# Tuning an antibody against the UPF0235 protein GQ61_02030

The target, UPF0235 protein GQ61_02030 from *Candidatus* Nucleicultrix amoebiphila: MKTTKGYKLFIRLTPRSSKDKMGEIIMDREQSYIKIYVRALPEDNKANQALISFLSKTLKVPKSNIDIITGHTSRFKVLEIQGEIKNNLALFNR

The starting antibody Fv: VH: EVQLQQSGPGLVKPSQTLSLTCAISGDSVSNTTAKWNWIRQSPSRGLEWLGRTSYLDEWYNDYAVSVKSRITINPDTSKNQFSLQLNSVTPEDTAVYYCARRSLLYSGDQDHAAIAVWGQGTMVTVSS VL: QAVVTQPASVSGSPGQSITISCTGTSSDFEYSPLISWYQQHPGKAPKLIIYEVTLRPSGISYRFSGSKSGNTASLTISGLQAEDEANYYCSSSPSFPSFGGGTKVTVL

Folding the sequences together gives this model.
């Protein structure tokens, strides 16, 4: 039987960066966020597109399994990710 | 106000293709903040998400595993609609089919995704 | 692969409060399903009444409230009225929805 798992990821997105990368974990209003940097500009959803592409590569899940559910126009975003990502926890502890 | 109007035949023979269309008013099918879903409902399976189409930097399709081998969902930007095709149907595909929009709803300044707008439903019977 | 379960039915008298539960399961990774609630009258499409566990869309009565504790989300209908008699469904996610089996609410 196939098992579907969903994960929430709290991120703070910084567009206009020199490179796409995962940064440190920060605390804001009692919630931990992972800082993520993308080269893309914020306009026309380009930063959101770049975020999804970066996470798809980093977590090794299809882009279609990654969805922004809160904060489409905010730096502070919540994403829902469907799929298996067990070994990728080391990326969040670096 | 966004509204969804469904059309398509209510009777399909086994082994044929079920085809439905959902017309959108008050929004664009290519709106990058919306996602366009098909969901069905039957007494035996209850509510069941089938899949969706959405546009961000290109078109994305997401299909439920249970129907992935038989389903196609296509946007049509010129007609501002999206369709469902389900191949090789059996009587177990008999259901009420809904199209539905995943919308952004606001609480204060924060947006939240939710499946908030539904079409009227189309009863599709698969029978000889 | 239902993620969430609901009781088959709940009943109450006019003016009373009732609560419908929606229970999910834990996994190896901690996750918090973003529960939505839908009301469906016979012959009608589902109608969203609660999203993100507690939030009401515009036009939904404050008599409907949502909460969550641990792996259980709850929909409470206060001041029960005849028109509240319907089926109620919880859903695990706005992105990859898995619906509960539904709860029929009967107003006595």
């Amino acid at each position: 039987m196939k098992t579907t798992k969903g994960y929430k990821l709290f991120i703070r997105l910084t567009p206009r960066s020199s490179k796409d990368k995962m940064g440190e974990i920060i605390m804001d209003r009692e919630q931990s966020y992972i800082k993520i940097y993308v080269r893309a500009l914020p306009e026309d959803n380009k930063a959101n597109q770049a975020l999804i592409s970066f996470l798809s590569k980093t977590l090794k899940v299809p882009k279609s399994n990654i969805d922004i559910i809160t904060g489409h126009t905010s730096r502070f975003k919540v994403l829902e990710i469907q799929g298996e990502i067990k070994n990728n926890l080391a990326l969040f502890n670096r | 106000e966004v509204q969804l109007q469904q059309s398509g035949p209510g009777l399909v023979k086994p082994s044929q293709t079920l085809s439905l269309t959902c017309a959108i008013s008050g929004d664009s099918v290519s709106n990058t903040t919306a996602k366009w879903n098909w969901i069905r409902q039957s007494p035996s399976r209850g509510l069941e998400w089938l899949g969706r189409t959405s546009y961000l930097d290109e078109w994305y399709n997401d299909y439920a595993v249970s129907v992935k081998s038989r389903i196609t969902i296509n946007p049509d930007t010129s007609k501002n609609q999206f369709s469902l095709q389900l191949n090789s149907v059996t009587p177990e595909d008999t259901a009420v089919y809904y199209c539905a929009r995943r919308s952004l709803l606001y609480s204060g300044d924060q947006d939240h995704a939710a499946i908030a707008v539904w079409g009227q439903g189309t009863m599709v019977t698969v029978s000889s | 692969q239902a993620v969430v379960t609901q009781p088959a039915s709940v009943s109450g008298s006019p003016g009373q409060s009732i609560t419908i539960s929606c229970t999910g399961t834990s996994s190896d990774f901690e996750y918090s399903p973003l529960i939505s609630w839908y009301q469906q009258h016979p012959g009608k499409a589902p109608k969203l009444i609660i999203y993100e566990v507690t939030l009401r869309p515009s036009g939904i009565s404050y008599r409907f409230s949502g909460s969550k504790s641990g792996n259980t989300a709850s929909l409470t209908i206060s001041g029960l009225q005849a028109e509240d008699e319907a089926n109620y469904y919880c859903s695990s996610s706005p992105s990859f929805p898995s619906f509960g089996g539904g709860t029929k609410v009967t107003v006595l």

The site centered on a target strand running from Ile66 to Thr70, with the Gly71–Thr73 loop beyond it. Gln49 and Lys63 lay in nearby helices, and Lys8 and Glu80 in other strands.

Antibody residues carry H: or L: for the heavy or light chain, numbered sequentially along each, and unprefixed residues are the target's. All structures and binding outcomes here were computed, not measured.

## Variant 1

H:Arg52→Ser/L:Ser32→Lys/L:Glu52→Lys/L:Phe96→Met changed the starting design, the first lead. H:Arg52 had grazed Ser64 and Asp67, and L:Ser32 had grazed Lys8. L:Glu52 had hydrogen-bonded to Thr70, while L:Phe96 lay against Asn65 and Gln82.

Predicted affinity fell sharply. No reliable pose emerged, so the contacts could not identify a culprit.

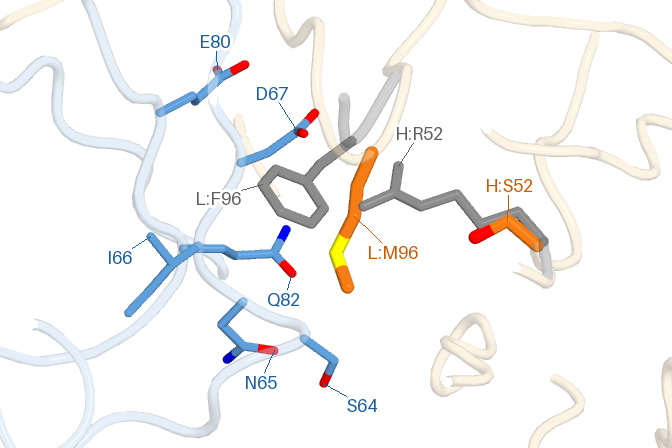
L:Phe96→Met and H:Arg52→Ser overlaid on the lead's pose near Ser64, Asn65 and Asp67, with old side chains gray, new ones orange and target residues blue. The close-ups each come from a single predicted structure, whose polar contacts are dashed; the text counts only contacts that most of the models share.

## Variant 2

H:Leu56→Asn/L:Asp28→Lys/L:Ser95→Lys replaced a leucine touching Gln49, an aspartate brushing Lys5, and a serine hydrogen-bonded to Asp67 and Glu80.

The variant was predicted to bind far worse, and its placement was uncertain. Repulsion between L:Lys28 and Lys5 was one possible contributor.

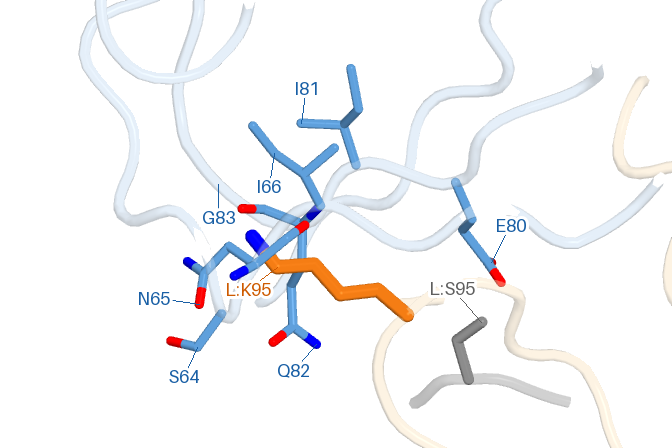
L:Ser95→Lys overlaid on the lead's pose near Asn65, Glu80 and Gln82.

## Variant 3

L:Ser95→Arg, on its own, replaced the serine bonded to Asp67 and Glu80.

Predicted affinity decreased steeply, with no dependable pose. A positive charge might seem ideal beside two acids, but arginine probably could not fit where the small hydroxyl had.

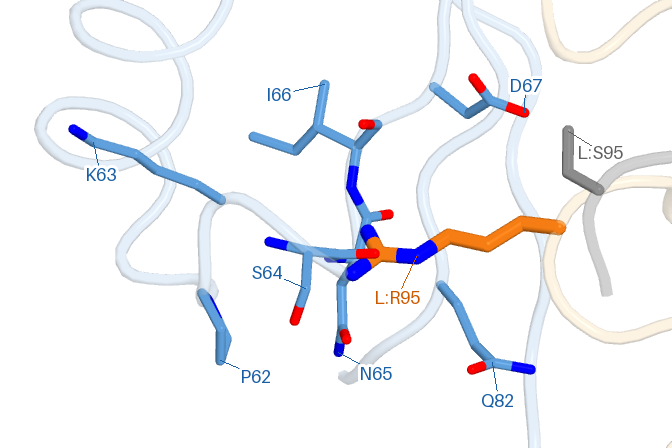
L:Ser95→Arg overlaid on the lead's pose near Ser64, Asn65 and Asp67.

## Variant 4

In H:Leu104→Lys/H:Ala113→Gly/L:Glu52→Gln/L:Ser93→Tyr, the old leucine had rested on His72, and the alanine had met Ile69 through packing and a backbone hydrogen bond. The glutamate and serine had bonded to Thr70 and Glu80, respectively.

A large fall in predicted affinity followed, and the complex was poorly defined. Glycine may have loosened the backbone pairing, or tyrosine may have crowded Glu80.

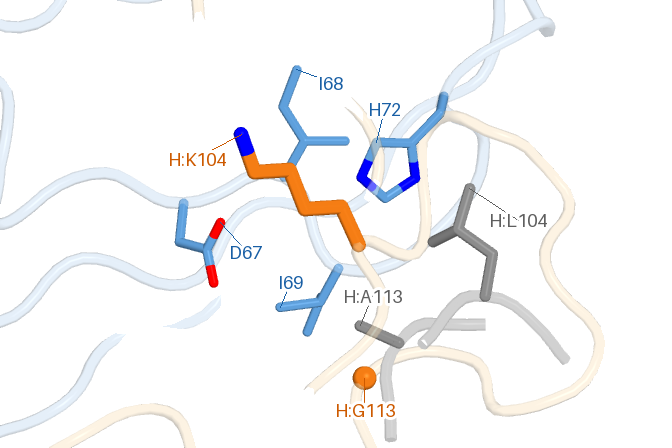
H:Leu104→Lys and H:Ala113→Gly overlaid on the lead's pose near Ile69 and His72.

## Variant 5

H:Lys35→Thr/H:Tyr60→Asn/H:Leu104→Arg altered a salt bridge partner of Asp67 and the residues lying against Lys63 and His72.

This combination was predicted to bind much worse and had no trustworthy pose. Threonine cannot form the salt bridge, a plausible but unisolated cause.

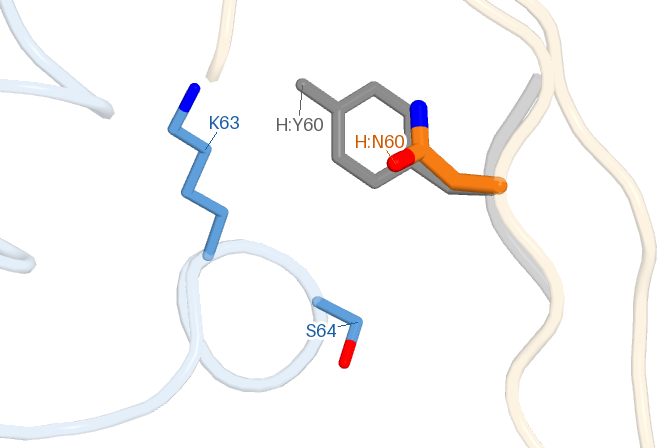
H:Tyr60→Asn overlaid on the lead's pose near Lys63 and Ser64.

## Variant 6

H:His112→Tyr enlarged a CDR-H3 residue that had only skimmed Ile69 and Thr70.

Predicted affinity held about level, and the mutation was not kept. Tyrosine settled against Thr70, but L:Glu52 lost its hydrogen bond to that residue, so the effects may have canceled.

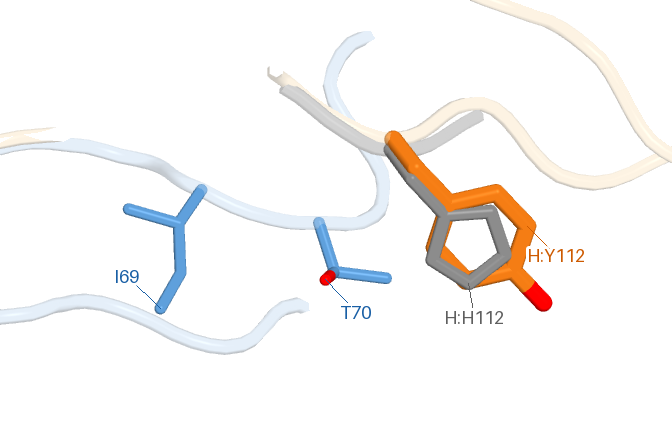
H:His112→Tyr beside Ile69 and Thr70.

## Variant 7

H:Arg52→Asn/H:Asp57→Pro/H:Asp111→Leu changed the arginine near Ser64 and Asp67, an aspartate touching Gln49, and an aspartate hydrogen-bonded along Gly71, His72 and Thr73.

Predicted affinity dropped heavily, leaving the binding mode unclear. Leucine's side chain cannot accept hydrogen bonds from that loop, though proline could also have distorted CDR-H2.

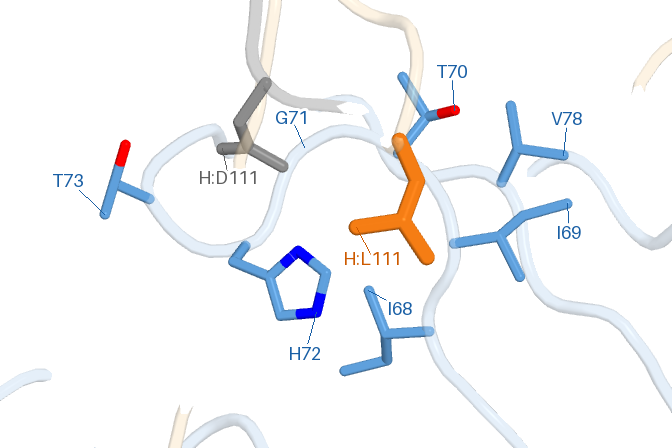
H:Asp111→Leu overlaid on the lead's pose near Gly71, His72 and Thr73.

## Variant 8

Of the positions in H:Asn31→Ser/H:Gln110→Leu/L:Phe29→Val, only the glutamine had steadily touched the target, at Thr70.

The variant was predicted to bind worse, without a reliable pose. Thr70 may prefer a polar neighbor to leucine, but the contacts could not confirm this.

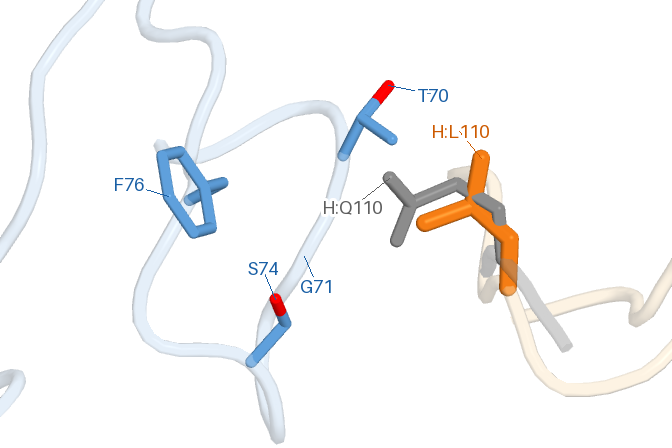
H:Gln110→Leu near Thr70, Gly71 and Ser74.

## Variant 9

H:Lys35→Arg/H:Arg102→Val/L:Phe29→Leu replaced both residues salt-bridged to Asp67, plus a phenylalanine without steady target contact.

Predicted affinity decreased greatly, and no convincing complex formed. Valine removed one positive charge and arginine reshaped the other, which probably left Asp67 poorly paired.

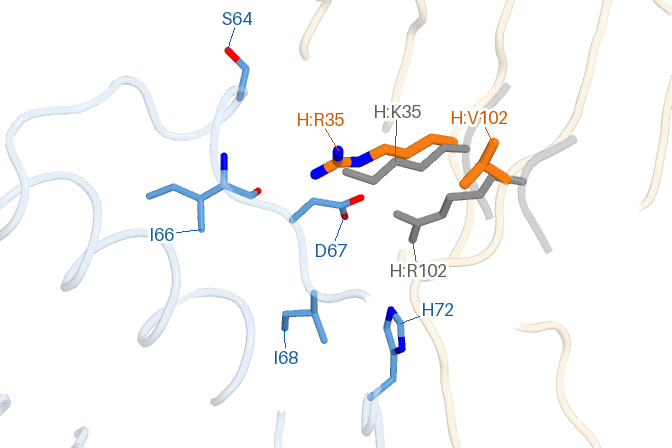
H:Lys35→Arg and H:Arg102→Val overlaid on the lead's pose near Asp67 and Ile68.

## Variant 10

H:Arg102→Lys/L:Leu34→Arg/L:Phe96→Tyr touched three contacts: the arginine's bridge to Asp67, the leucine's packing with Lys8 and Ile69, and the phenylalanine's with Asn65 and Gln82.

The design was predicted to bind far worse, with an uncertain pose. Two swaps were conservative, but L:Arg34 would have put positive charge beside a lysine and a hydrophobic side chain, a likely mismatch.

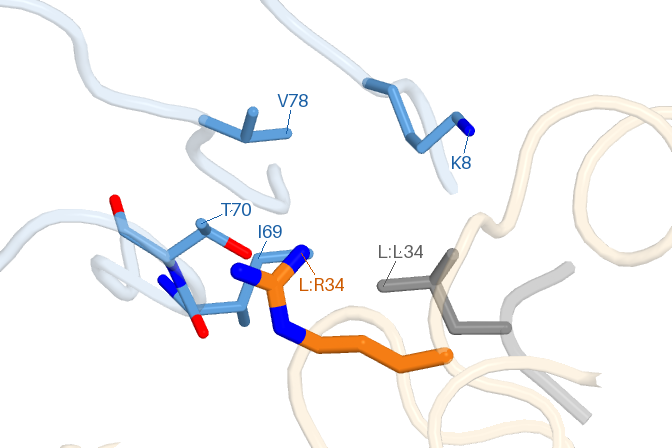
L:Leu34→Arg overlaid on the lead's pose near Lys8, Ile69 and Val78.

## Variant 11

H:Arg52→Lys/L:Ser32→Glu/L:Ser95→Tyr revisited the light contacts with Ser64, Asp67 and Lys8, along with the serine bonded to Asp67 and Glu80.

Predicted affinity fell a long way, and the pose was unresolved. Tyrosine, like lysine and arginine, may have been too bulky at L:95.

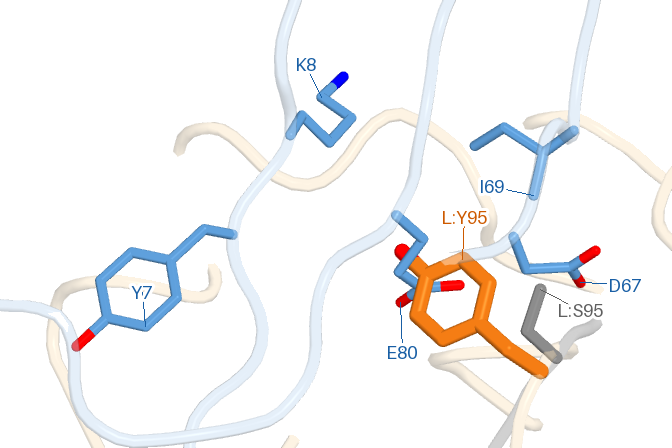
L:Ser95→Tyr overlaid on the lead's pose near Asp67, Ile69 and Glu80.

## Variant 12

In H:Thr32→Asn/H:Tyr60→Met/H:Asp111→Asn/L:Tyr31→Leu, the old residues had respectively touched Asn45, leaned on Lys63, gripped the Gly71–Thr73 loop and brushed Gly6.

Predicted affinity decreased. H:Met60 reached both Lys63 and Ser64, while H:Asn32 and L:Leu31 made only glancing contacts. H:Asn111 kept just the backbone bond to Gly71, and H:Gln110 left Thr70. The lost bonds suggested that the loop favored a carboxylate over an amide.

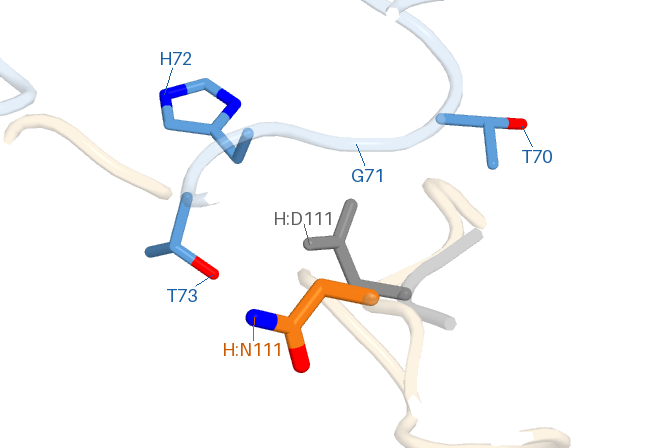
H:Asp111→Asn beside Gly71, His72 and Thr73.

## Variant 13

H:Tyr60→Leu replaced the aromatic ring lying against Lys63 with a smaller aliphatic group.

Predicted affinity rose, and this became the current lead. Leucine touched both Lys63 and Ser64. H:Glu58 gained a salt bridge to Lys63, H:Leu56 reached Ile52, and H:Lys35 added packing with Asp67. Hydrogen bonds from H:Asp62 to Ser64 and L:Ser95 to Glu80 disappeared.

The smaller side chain probably let CDR-H2 seat more closely. Methionine had made the same local contacts, but its companion mutations may have masked any benefit.

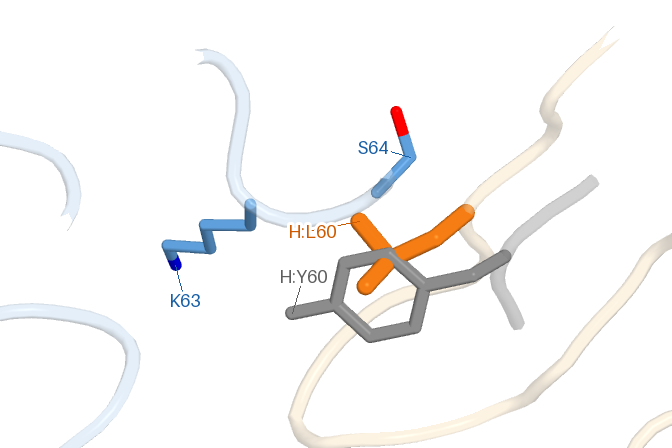
H:Tyr60→Leu beside Lys63 and Ser64.

## Variant 14

H:Tyr106→Arg/L:Phe29→Val/L:Ser32→Ile/L:Leu34→Phe began with two positions lacking steady target contact. In the current lead, L:Ser32 had a backbone hydrogen bond to Lys8, and L:Leu34 rested on Ile69.

The variant was predicted to bind better, and all four mutations were carried forward. L:Phe34 spanned Lys8, Ile69 and Val78, and L:Tyr31 bonded to the Gly6 backbone. H:Arg106 grazed Thr73, while L:Val29 and L:Ile32 made no steady contact. H:Gln110 left Thr70, and H:Asp111 lost one bond to Gly71.

Better coverage of a hydrophobic patch by phenylalanine was a plausible reason, though it was never tested alone.

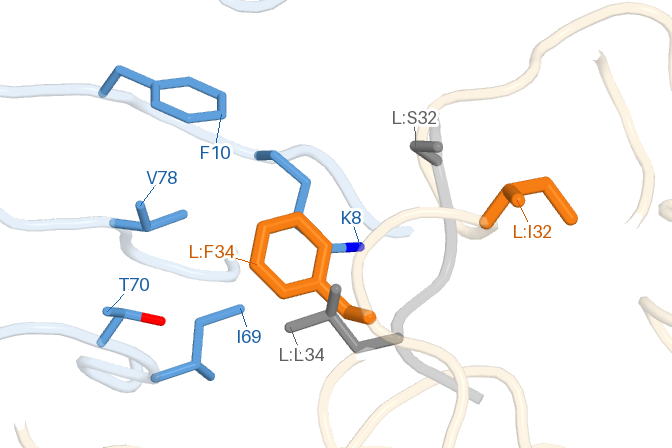
L:Leu34→Phe and L:Ser32→Ile near Lys8, Ile69 and Val78.

## Variant 15

H:Asn31→Ser/L:Glu30→Gly/L:Ile35→Val shortened three side chains. Only the glutamate had met the target, lightly, at Gly6, Tyr7 and Lys8.

Predicted affinity increased again, making this the current lead. None of the new residues touched the target steadily, but L:Phe34 extended to Glu80 and L:Tyr31 lost its bond to Gly6. The contacts did not readily explain the gain, although CDR-L1 may have relaxed.

With H:Ser31 and L:Val29 both now tolerated, H:Gln110→Leu became the main suspect in variant 8, albeit on a different background.

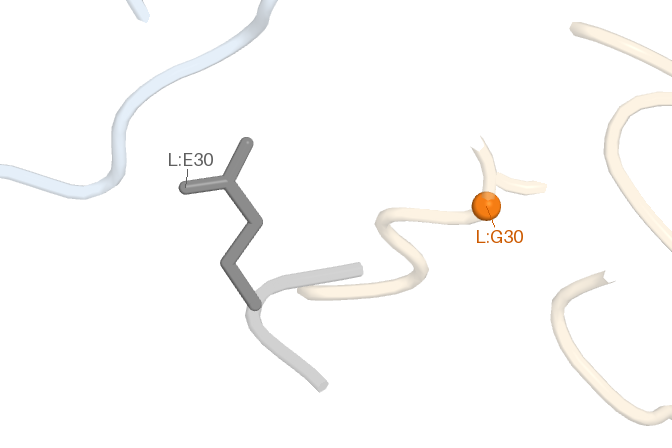
L:Glu30→Gly, with the old binder overlaid on the new pose and no target residue close enough to draw.

## Variant 16

L:Val29→Ile/L:Pro33→Asp/L:Phe96→Ile changed a valine without steady contact, a proline against Lys8, and the ring covering Asn65, Glu80 and Gln82.

Predicted affinity fell sharply, and no credible pose was found. Losing the proline's rigidity or the ring's broad surface could have been responsible.

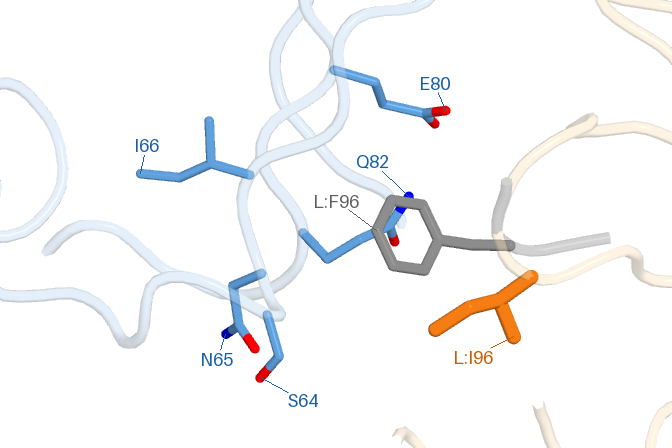
L:Phe96→Ile near Asn65, Glu80 and Gln82.

## Variant 17

H:Thr33→Lys added a charge at a CDR-H1 position with no steady target contact.

Predicted affinity was essentially unchanged, so the current lead stayed. Lysine found no lasting partner either, which probably explained the indifference.

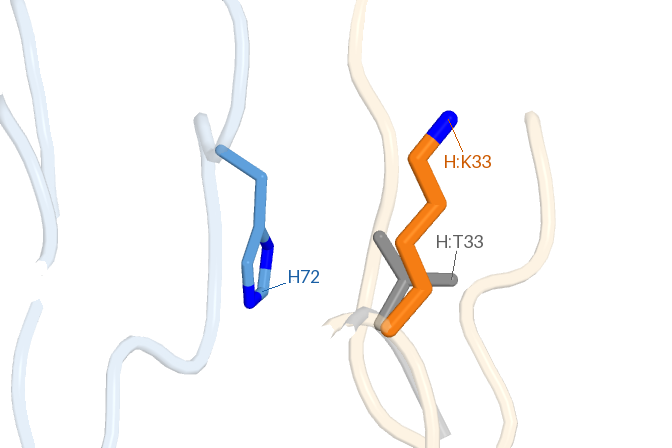
H:Thr33→Lys near His72.

## The final design

Variant 15 was the best overall. It combined the mutations from variants 13, 14 and 15 and was predicted to bind far better than the start, with a confidently modeled interface.

Its sequence: VH: EVQLQQSGPGLVKPSQTLSLTCAISGDSVSSTTAKWNWIRQSPSRGLEWLGRTSYLDEWLNDYAVSVKSRITINPDTSKNQFSLQLNSVTPEDTAVYYCARRSLLRSGDQDHAAIAVWGQGTMVTVSS VL: QAVVTQPASVSGSPGQSITISCTGTSSDVGYIPFVSWYQQHPGKAPKLIIYEVTLRPSGISYRFSGSKSGNTASLTISGLQAEDEANYYCSSSPSFPSFGGGTKVTVL

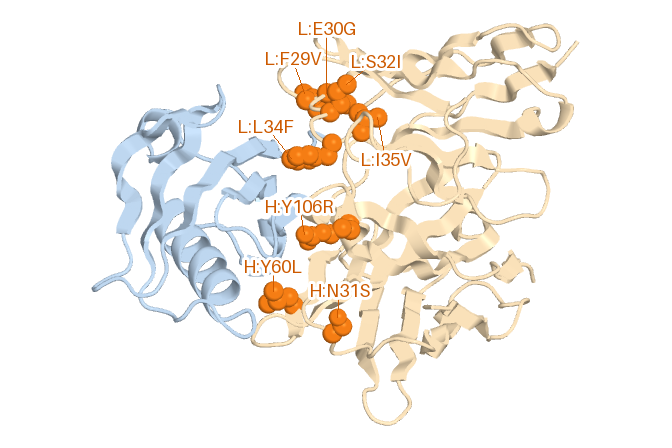
The final complex, with the target pale blue, the binder pale orange, and side chains that differ from the start as orange spheres.

## What this target wants

The predictions favored a polar core: H:Lys35 and H:Arg102 bridging Asp67, a small hydroxyl at L:95 beside it, and L:Ser93 bonding to Glu80. They also favored H:Asp111 against the Gly71–His72 loop and H:Ala113 pairing with the Ile69 backbone.

Around that core, they favored leucine at H:60, with acidic H:Asp57 and H:Glu58 meeting Lys63. Phenylalanines suited L:34, over Ile69 and Val78, and L:96, over Asn65, Glu80 and Gln82.

They argued against bulk at L:95, even with a complementary charge. Removing the charge at H:35, H:102 or H:111, putting arginine at L:34, and replacing L:Phe96 also accompanied predicted losses, though always alongside other mutations. Only the benefit of H:Tyr60→Leu and the cost of L:Ser95→Arg were isolated.